An arginine on one helix of the DNA polymerase-3 epsilon subunit stands out at this site, a positive charge beside a stretch of aromatic and aliphatic side chains. This subunit is our target, and the binder is a helical minibinder of 66 residues.

Target sequence: MTIKQLAADMARFWLQDNAVIIDTETTGLGPTDEIVEISAIDCEGNVLLDTLVHPVGEISPEAQAVHHITEDQLADAPYFNHVLPDLQGITHNRTVVMFNSAFDARLIMQSARIHGFPGPRISPHCAMVNYARFHGEWDHQRDRYRWQSLEKAAAQMGVQVDGNAHRALTDCRTTLALIQAMAAFRPVAA

Starting binder sequence: DPKSLYDFENWDRIAELVEELEEAKEENGDTSGAQESFKELKEEFIEKGNYALAKKIEKIADEYFQ

The predicted pose of the binder on its target:
């Protein structure tokens, strides 16, 4: 069994378990940054959550350049504490997948904390790490498989991006298509 | 318990051992360190009562070390 096959098996499990795929957009990358958009789909493509989130702080210029979400678009959006019950409900006893789980999970916890709440108890699976193993490009400087951006992974696997890249729902759908592409890999029969 | 088989932390540990094995094969062909690591991880899962993961490790080891 190769590392590529191992990664394909994990992707197949995510589909079989009908995992919840979550993606976020944020005010920035730092320890005081927060979510401005969160979306979740299941592996059948059903939208479970898709909302803008009104941040307490400001969006960094760098973040806005990526997702193009403006403060005007957020004016009527709920604050994250009003989103938390829905997020808890859709993740309860479910396998959760995020493309870069360490980042998105941290931002979920930070956003909950700003409103005085514990974050939901999520132990997410990382599609970026799994895809790096599937893709198989070794990074000798870091002693790991080289992480690929979602955009690069989609291009490498011939996955069509349906909608605006770097928006949460679009990126959930791209992540699902990437998972499906990995799961379709079949070893040569012995 | 099929979710325990695919717990990402445990899966990540198995993937790291497979990576170590593949790297050892490419660098000098000496896989004895990786073989010991597979044995230790299998024994850990047996001790914890996770026989499904221990069986998965054994199957992977059989494919690599035949």
């Amino acid at each position: 069994m190769t590392i590529k096959q191992l990664a394909a098996d994990m992707a197949r499990f995510w589909l079989q378990d009908n995992a919840v795929i979550i993606d976020t957009e944020t005010t920035g990358l730092g320890p005081t940054d927060e979510i401005v958009e969160i979306s979740a789909i299941d592996c059948e493509g059903n939208v479970l959550l898709d909302t803008l989130v009104h941040p307490v702080g400001e969006i960094s210029p760098e973040a806005q350049a990526v997702h193009h979400i403006t403060e005007d678009q957020l004016a009527d959006a709920p604050y994250f504490n009003h989103v938390l019950p829905d997020l808890q409900g859709i993740t309860h006893n479910r396998t959760v997948v995020m493309f870069n789980s360490a980042f998105d999970a941290r931002l979920i916890m930070q956003s909950a904390r700003i409103h005085g709440f514990p974050g939901p108890r999520i132990s997410p699976h990382c599609a970026m790490v799994n895809y790096a193993r599937f893709h198989g490009e070794w990074d000798h400087q870091r002693d790991r498989y080289r992480w690929q951006s979602l955009e690069k992974a989609a291009a490498q696997m011939g996955v069509q991006v349906d909608g605006n890249a770097h928006r949460a729902l679009t990126d959930c759908r791209t992540t699902l298509a990437l998972i499906q592409a990995m799961a379709a890999f079949r070893p040569v029969a012995a | 318990d099929p979710k325990s088989l695919y717990d990402f932390e445990n899966w990540d540990r198995i993937a790291e051992l497979v990576e170590e094995l593949e790297e050892a094969k490419e660098e000098n062909g000496d896989t004895s360190g990786a073989q010991e690591s597979f044995k230790e991880l299998k024994e850990e899962f047996i001790e914890k009562g996770n026989y499904a993961l221990a069986k998965k490790i054994e199957k992977i080891a059989d494919e690599y070390f035949q």

Every structure and every effect on binding described here is computed, not measured.

That arginine is the target's Arg133, and at the start it forms salt bridges with Asp12 and Glu19 on the binder's second helix. The binder's first helix lies by the target's Phe13 and Asp17, while its fourth reaches the target's Met1. Each candidate is made from the template, the best design so far, and compared with it.

## Positions 3 and 8

What happens when K3T in the first helix joins F8D in the second? Predicted binding is reduced, and the template stays. The binder's Lys3 forms a salt bridge with the target's Asp17 and a hydrogen bond to its Asn93 backbone, while the binder's Phe8 nestles among the target's Met10, Trp14, His125, Cys126 and Val129. The candidate cannot be placed reliably. A lost charge pair or a carboxylate in a largely nonpolar pocket could each be responsible.

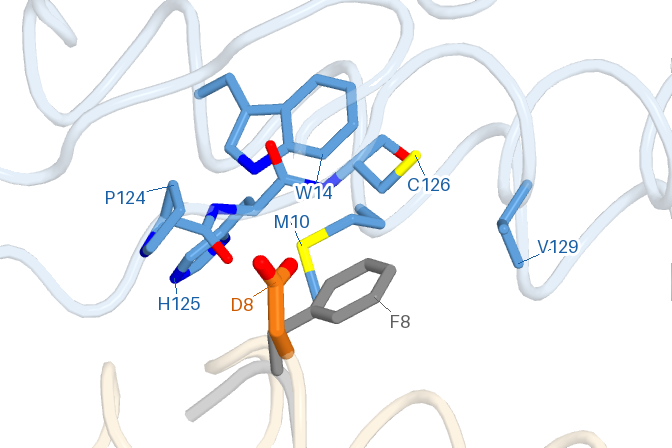
F8D is overlaid on the template's pose, with the old side chain gray, the new one orange, and target residues including Met10, Trp14 and His125 blue. In every panel, a dashed line is a polar contact in that particular model; the description keeps to bonds found in a majority of the models.

## A shorter acid

Does E19D, which shortens an acid on the second helix, matter? Predicted affinity falls, so glutamate stays. The binder's Glu19 lies against the target's Ile3 and Tyr145 and pairs with its Arg133. No dependable pose emerges with aspartate, but since the charge is the same, reach is probably what is missing.

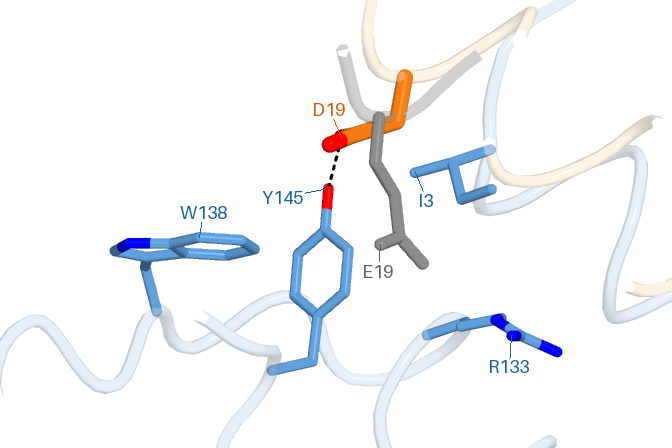
E19D is shown with the target's Ile3, Arg133, Trp138 and Tyr145.

## Near the amino terminus

What about P2L, at the start of the first helix? Predicted binding is improved, and this becomes the template. The binder's Pro2 only grazes the target's Phe13, whereas leucine settles against it. The longer aliphatic side chain plausibly shields more of that ring from water.

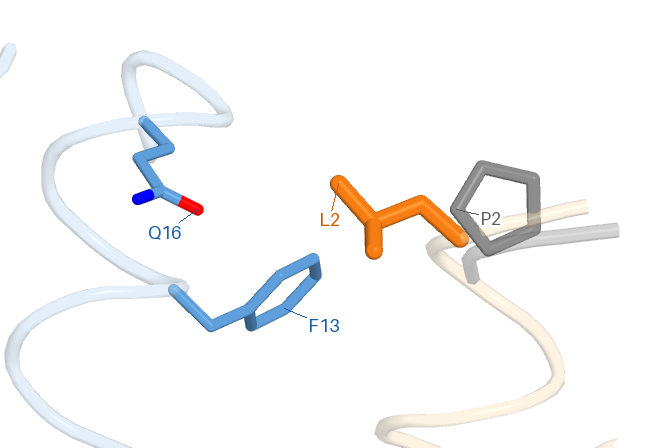
P2L appears beside the target's Phe13 and Gln16.

## Aromatic to aliphatic

How does F8L fare, trading one hydrophobic residue for another? It is predicted to bind far worse and is dropped. The binder's Phe8 occupies the pocket around the target's Trp14 and His125, and with leucine the binding mode is uncertain. Hydrophobicity alone seems insufficient, so the ring's size and flat shape probably count.

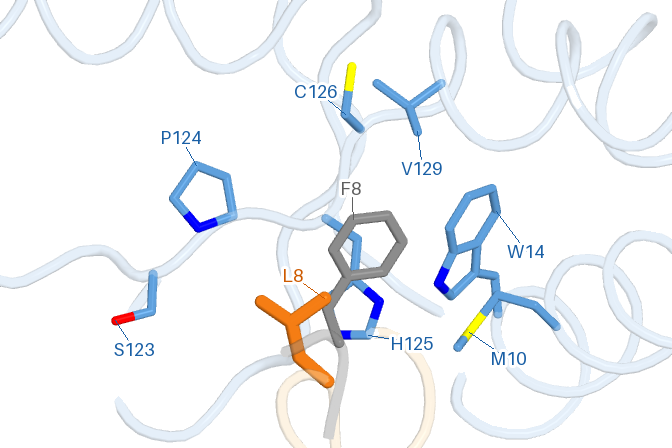
F8L is drawn among the target's Met10, Trp14, His125, Cys126 and Val129.

## Positions 3 and 57

What follows from K3R together with I57V in the fourth helix? Predicted affinity rises, and both mutations carry forward. Like lysine, the binder's Arg3 contacts the target's Asp17 and Asn93 backbone. Relative to the current template, it adds a salt bridge to that aspartate and leans on the target's Phe13, despite nearing the like charge of the target's Arg94. The binder's position 57 has no steady target contact before or after, so arginine's broad guanidinium group is the likelier cause, though this candidate cannot separate the mutations.

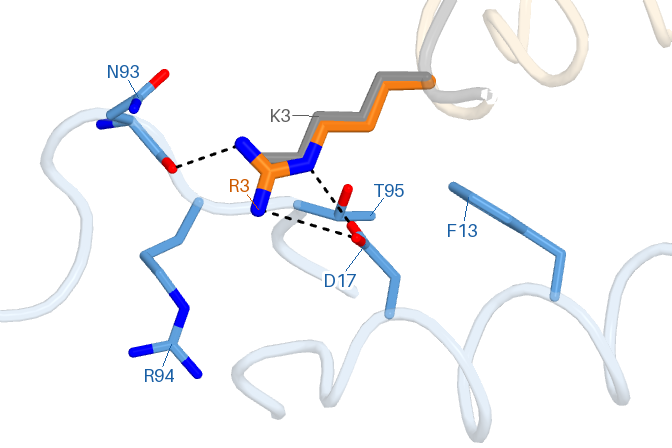
K3R is shown with the target's Phe13, Asp17, Asn93 and Arg94.

## Acid to amide

Does E63N, which removes a charge from the fourth helix, shift anything? Predicted binding is essentially unchanged, and the template stands. In this comparison both side chains merely brush the target's Met1. Elsewhere, the binder's Glu22 gains contact with the target's Ile3, and the binder's Tyr64 hydrogen-bonds to the target's Thr2 backbone, without evident net benefit.

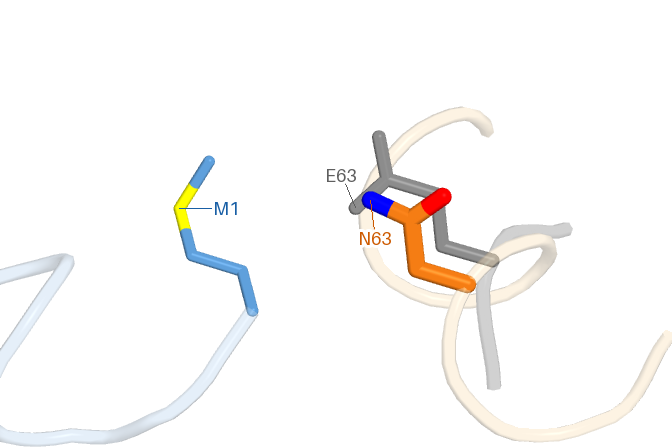
E63N appears next to the target's Met1.

## Positions 3 and 15

Where do R3Y and A15I take us? The pair is computed to be strongly unfavorable, and neither is kept. The binder's Arg3 pairs with the target's Asp17, and the binder's Ala15, on the second helix, touches the target's Arg133. Tyrosine cannot form that salt bridge, and isoleucine may crowd the space alanine occupies, but without a trustworthy pose both explanations are conjecture.

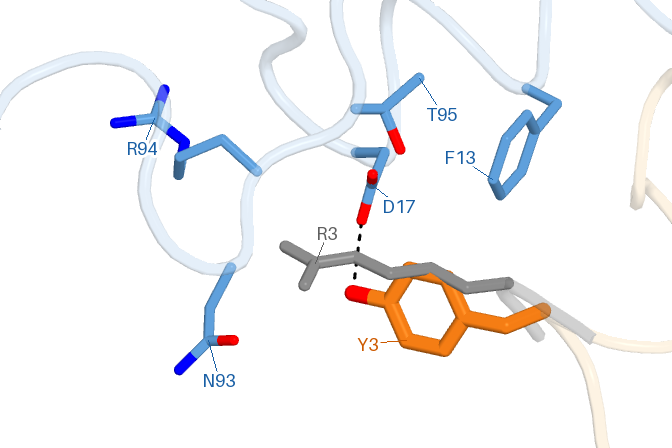
R3Y is drawn near the target's Phe13, Asp17, Asn93 and Arg94.

## A pair of glutamines

What do you expect from R3Q with E19Q? Predicted affinity falls sharply, leaving the template as it is. The binder's Arg3 and Glu19 form salt bridges with the target's Asp17 and Arg133, respectively. Glutamine can hydrogen-bond but has no charge, and the candidate finds no well-defined position. Lost charge pairing is a reasonable inference, though we cannot say which site costs more.

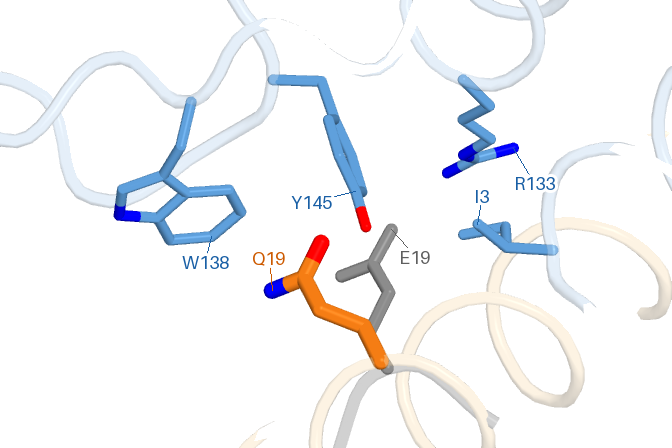
E19Q is shown among the target's Ile3, Arg133, Trp138 and Tyr145.

## Positions 6 and 8

How does the design respond to Y6E with F8M? Predicted binding is greatly reduced, and both are discarded. On the binder's first helix, Tyr6 covers the target's Asp9, Met10 and Phe13, next to the pocket holding the binder's Phe8. The new contacts cannot be assigned with confidence. Glutamate might repel the target's Asp9, and flexible methionine may fill the pocket less well than a ring.

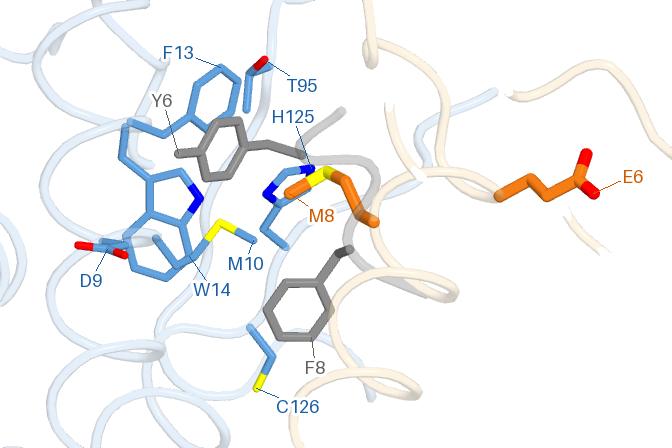
F8M and Y6E are overlaid on the template's pose near the target's Asp9, Met10, Phe13 and Trp14.

## A pair of valines

What comes of A15V with A34V in the third helix? The combination is expected to enhance affinity and becomes the template. Where the binder's Ala15 meets only the target's Arg133, valine also reaches the target's Ile3 and Leu6. The binder's Glu63 gains contact with the target's Met1, while the binder's Val18 loses the target's Leu6. Neither residue at binder position 34 steadily touches the target, so better filling at position 15 is the probable, though unisolated, explanation. The earlier isoleucine there may have been too large, or undone by its partner mutation.

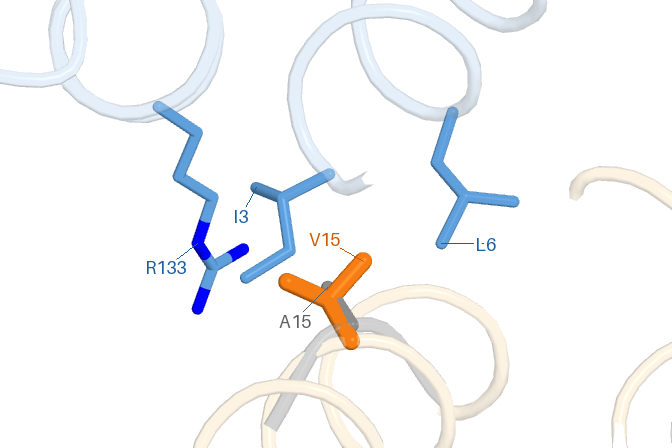
A15V appears with the target's Ile3, Leu6 and Arg133.

## Valine to tryptophan

What does V18W do, one turn farther along the second helix? It is predicted to bind much worse, so valine remains. The binder's Val18 rests against the target's Ile3, and the tryptophan version yields no credible arrangement. The indole is presumably too bulky for this spot.

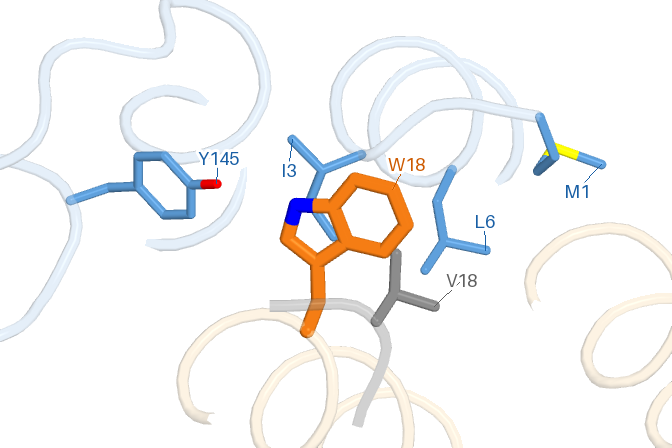
V18W is drawn with the target's Met1, Ile3, Leu6 and Tyr145.

## Tryptophan to serine

And W11S, on the same helix? Predicted affinity falls steeply, and the mutation is set aside. In the template, the binder's Trp11 spreads across the target's Leu6, Ala7, Met10 and Arg133. The serine candidate's placement is unresolved, but such a small polar side chain would likely leave that surface uncovered.

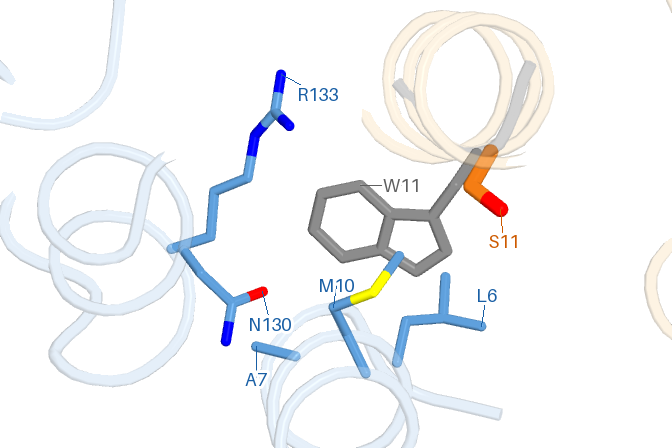
W11S is overlaid on the template's pose beside the target's Leu6, Ala7, Met10 and Arg133.

## Acid to aromatic

Does E63Y make a difference? Predicted binding is about unchanged, and glutamate is retained. In the current template, the binder's Glu63 lies against the target's Met1 and hydrogen-bonds to its backbone, while tyrosine keeps only the packing. Taken with the asparagine result, this suggests a tolerant position at the rim of the interface.

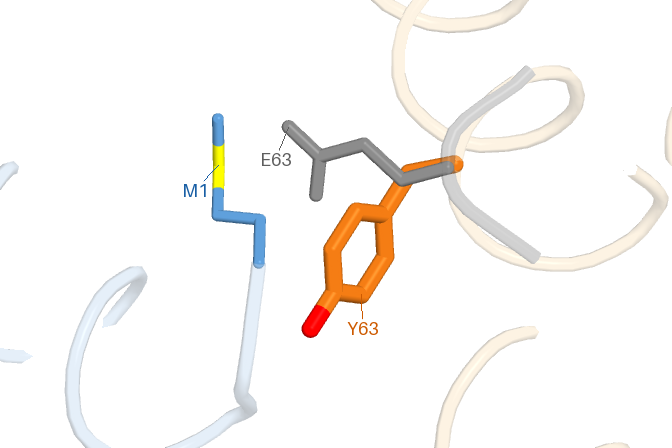
E63Y is shown beside the target's Met1.

## Positions 3 and 22

How do R3H and, on the second helix, E22R work out together? They are expected to reduce affinity substantially and are not adopted. The binder's His3 touches and hydrogen-bonds to the target's Asp17, but lacks arginine's salt bridge and its contacts with the target's Phe13 and Asn93. The binder's Arg22 trades glutamate's packing against the target's Ile3 for a hydrogen bond to the target's Tyr145. The binder's Trp11 shifts contact from the target's Ala7 to Asp9, and the binder's Glu19 loses its bridge to the target's Arg133. The new hydrogen bonds apparently do not repay these losses.

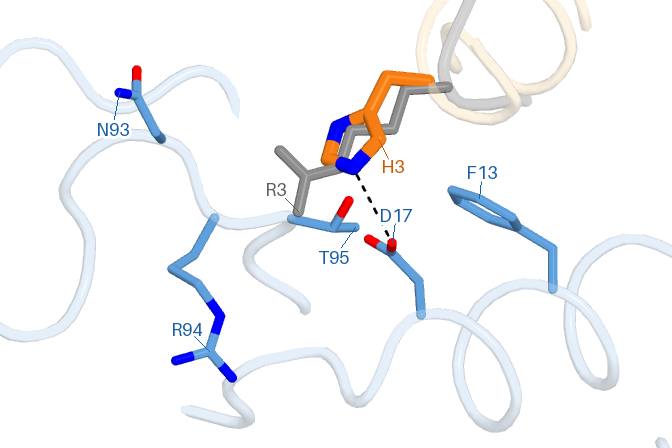
R3H appears with the target's Phe13, Asp17, Asn93 and Arg94.

## Moving a branch

What is the effect of I60L, a swap of isomers in the fourth helix? It is computed to be favorable and enters the template. The binder's Ile60 hardly reaches the target's Leu6, whereas leucine sits against the target's Met1. Moving the branch point seems to give a better nonpolar fit, even though the binder's Trp11 loses contact with the target's Ala7.

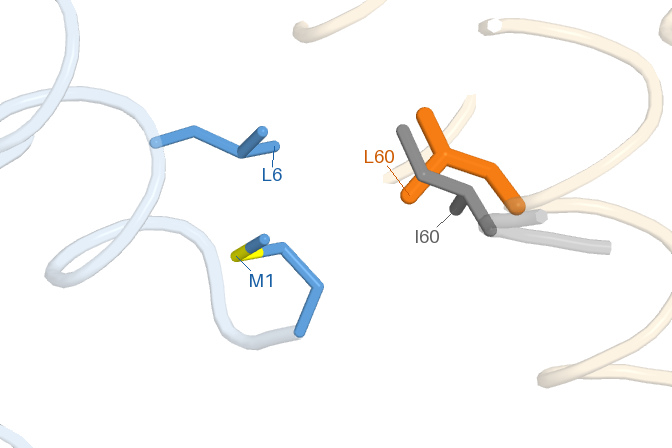
I60L is drawn with the target's Met1 and Leu6.

## Proline at position 8

What happens with F8P, early in the second helix? Predicted binding is severely reduced, and phenylalanine stays. Of the pocket that the binder's Phe8 fills, proline retains only the target's His125. The binder's Val15 also loses the target's Ile3 and Leu6, and the binder's Glu19 loses its bridge to the target's Arg133. The ring may therefore help seat the whole helix, although proline's backbone constraints could contribute.

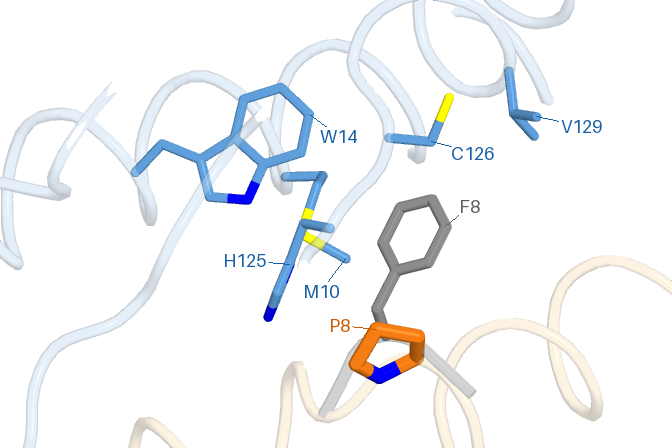
F8P is shown among the target's Met10, Trp14, His125, Cys126 and Val129.

## Positions 8 and 18

What if F8P comes with V18A? This candidate is predicted to bind far worse than the template and is dropped. Proline again holds only the target's His125, and the binder's Ala18 skims the target's Ile3 and Leu6, giving up valine's closer fit to the former. The binder's Lys56 gains a salt bridge to the target's Asp9, but the binder's Glu19 loses its bridge to the target's Arg133. Since F8P is so costly alone, alanine's share is unclear.

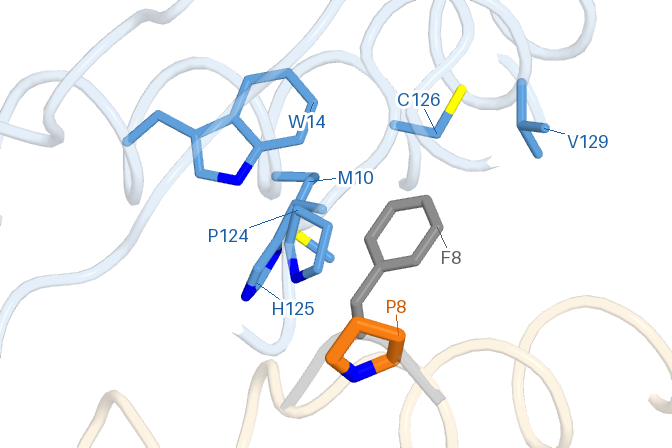
F8P appears with the target's Met10, Trp14, Pro124, His125, Cys126 and Val129.

## Positions 6 and 12

How does Y6L fare alongside D12E? Predicted affinity falls markedly, and the template holds. The binder's Tyr6 lies over the target's Asp9, Met10 and Phe13, and the binder's Asp12 pairs with the target's Arg133. The modelled complex is too uncertain to reveal new contacts. Leucine may cover less surface, or the longer acid may misplace its charge.

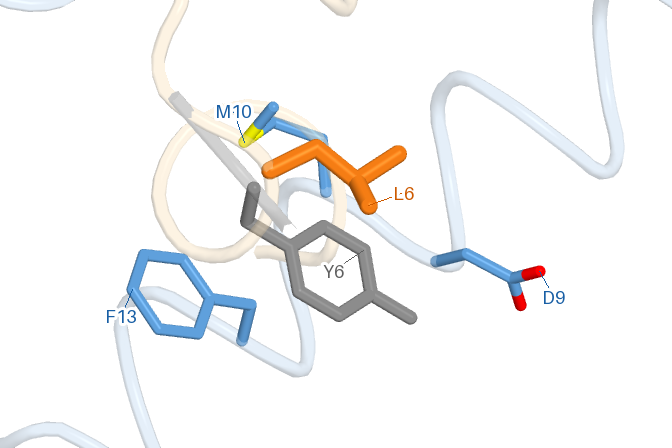
Y6L is overlaid on the template's pose beside the target's Asp9, Met10 and Phe13.

## What the target wants

The best design carries P2L, K3R, A15V, A34V, I57V and I60L. It is predicted to bind far better than the start, with a confidently modelled interface.

Final binder sequence: DLRSLYDFENWDRIVELVEELEEAKEENGDTSGVQESFKELKEEFIEKGNYALAKKVEKLADEYFQ

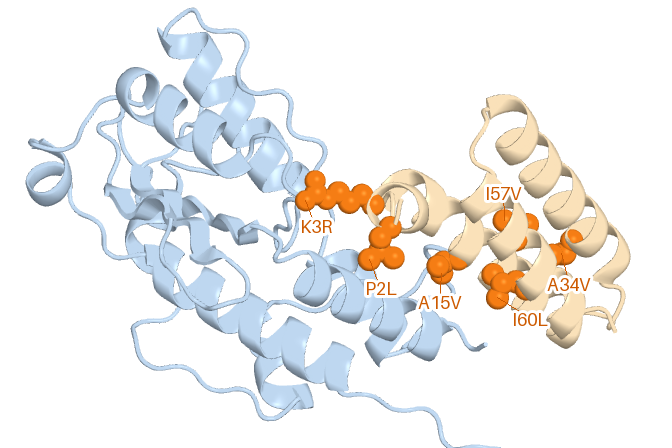
The whole final complex shows the target in pale blue and the binder in pale orange, with side chains that differ from the start as orange spheres.

The predictions favor an aromatic core on the binder, with Phe8 in the pocket by the target's Trp14 and Trp11 over the target's Leu6 and Met10. The binder's Tyr6 probably belongs to this core, though it is only ever changed alongside another mutation.

They also favor complementary charges with suitable reach: the binder's Arg3 facing the target's Asp17, and the binder's Asp12 and Glu19 facing the target's Arg133. Of these, only Glu19 is tested alone. Moderate aliphatic side chains complete the fit, with the binder's Leu2 on the target's Phe13, the binder's Val15 and Val18 by the target's Ile3, and the binder's Leu60 on the target's Met1. Binder position 63 accepts an acid, an amide or an aromatic ring.

The predictions argue against replacing the binder's core rings with smaller or nonaromatic residues, shortening its Glu19, neutralizing its salt-bridging side chains, or putting something as bulky as tryptophan at its position 18.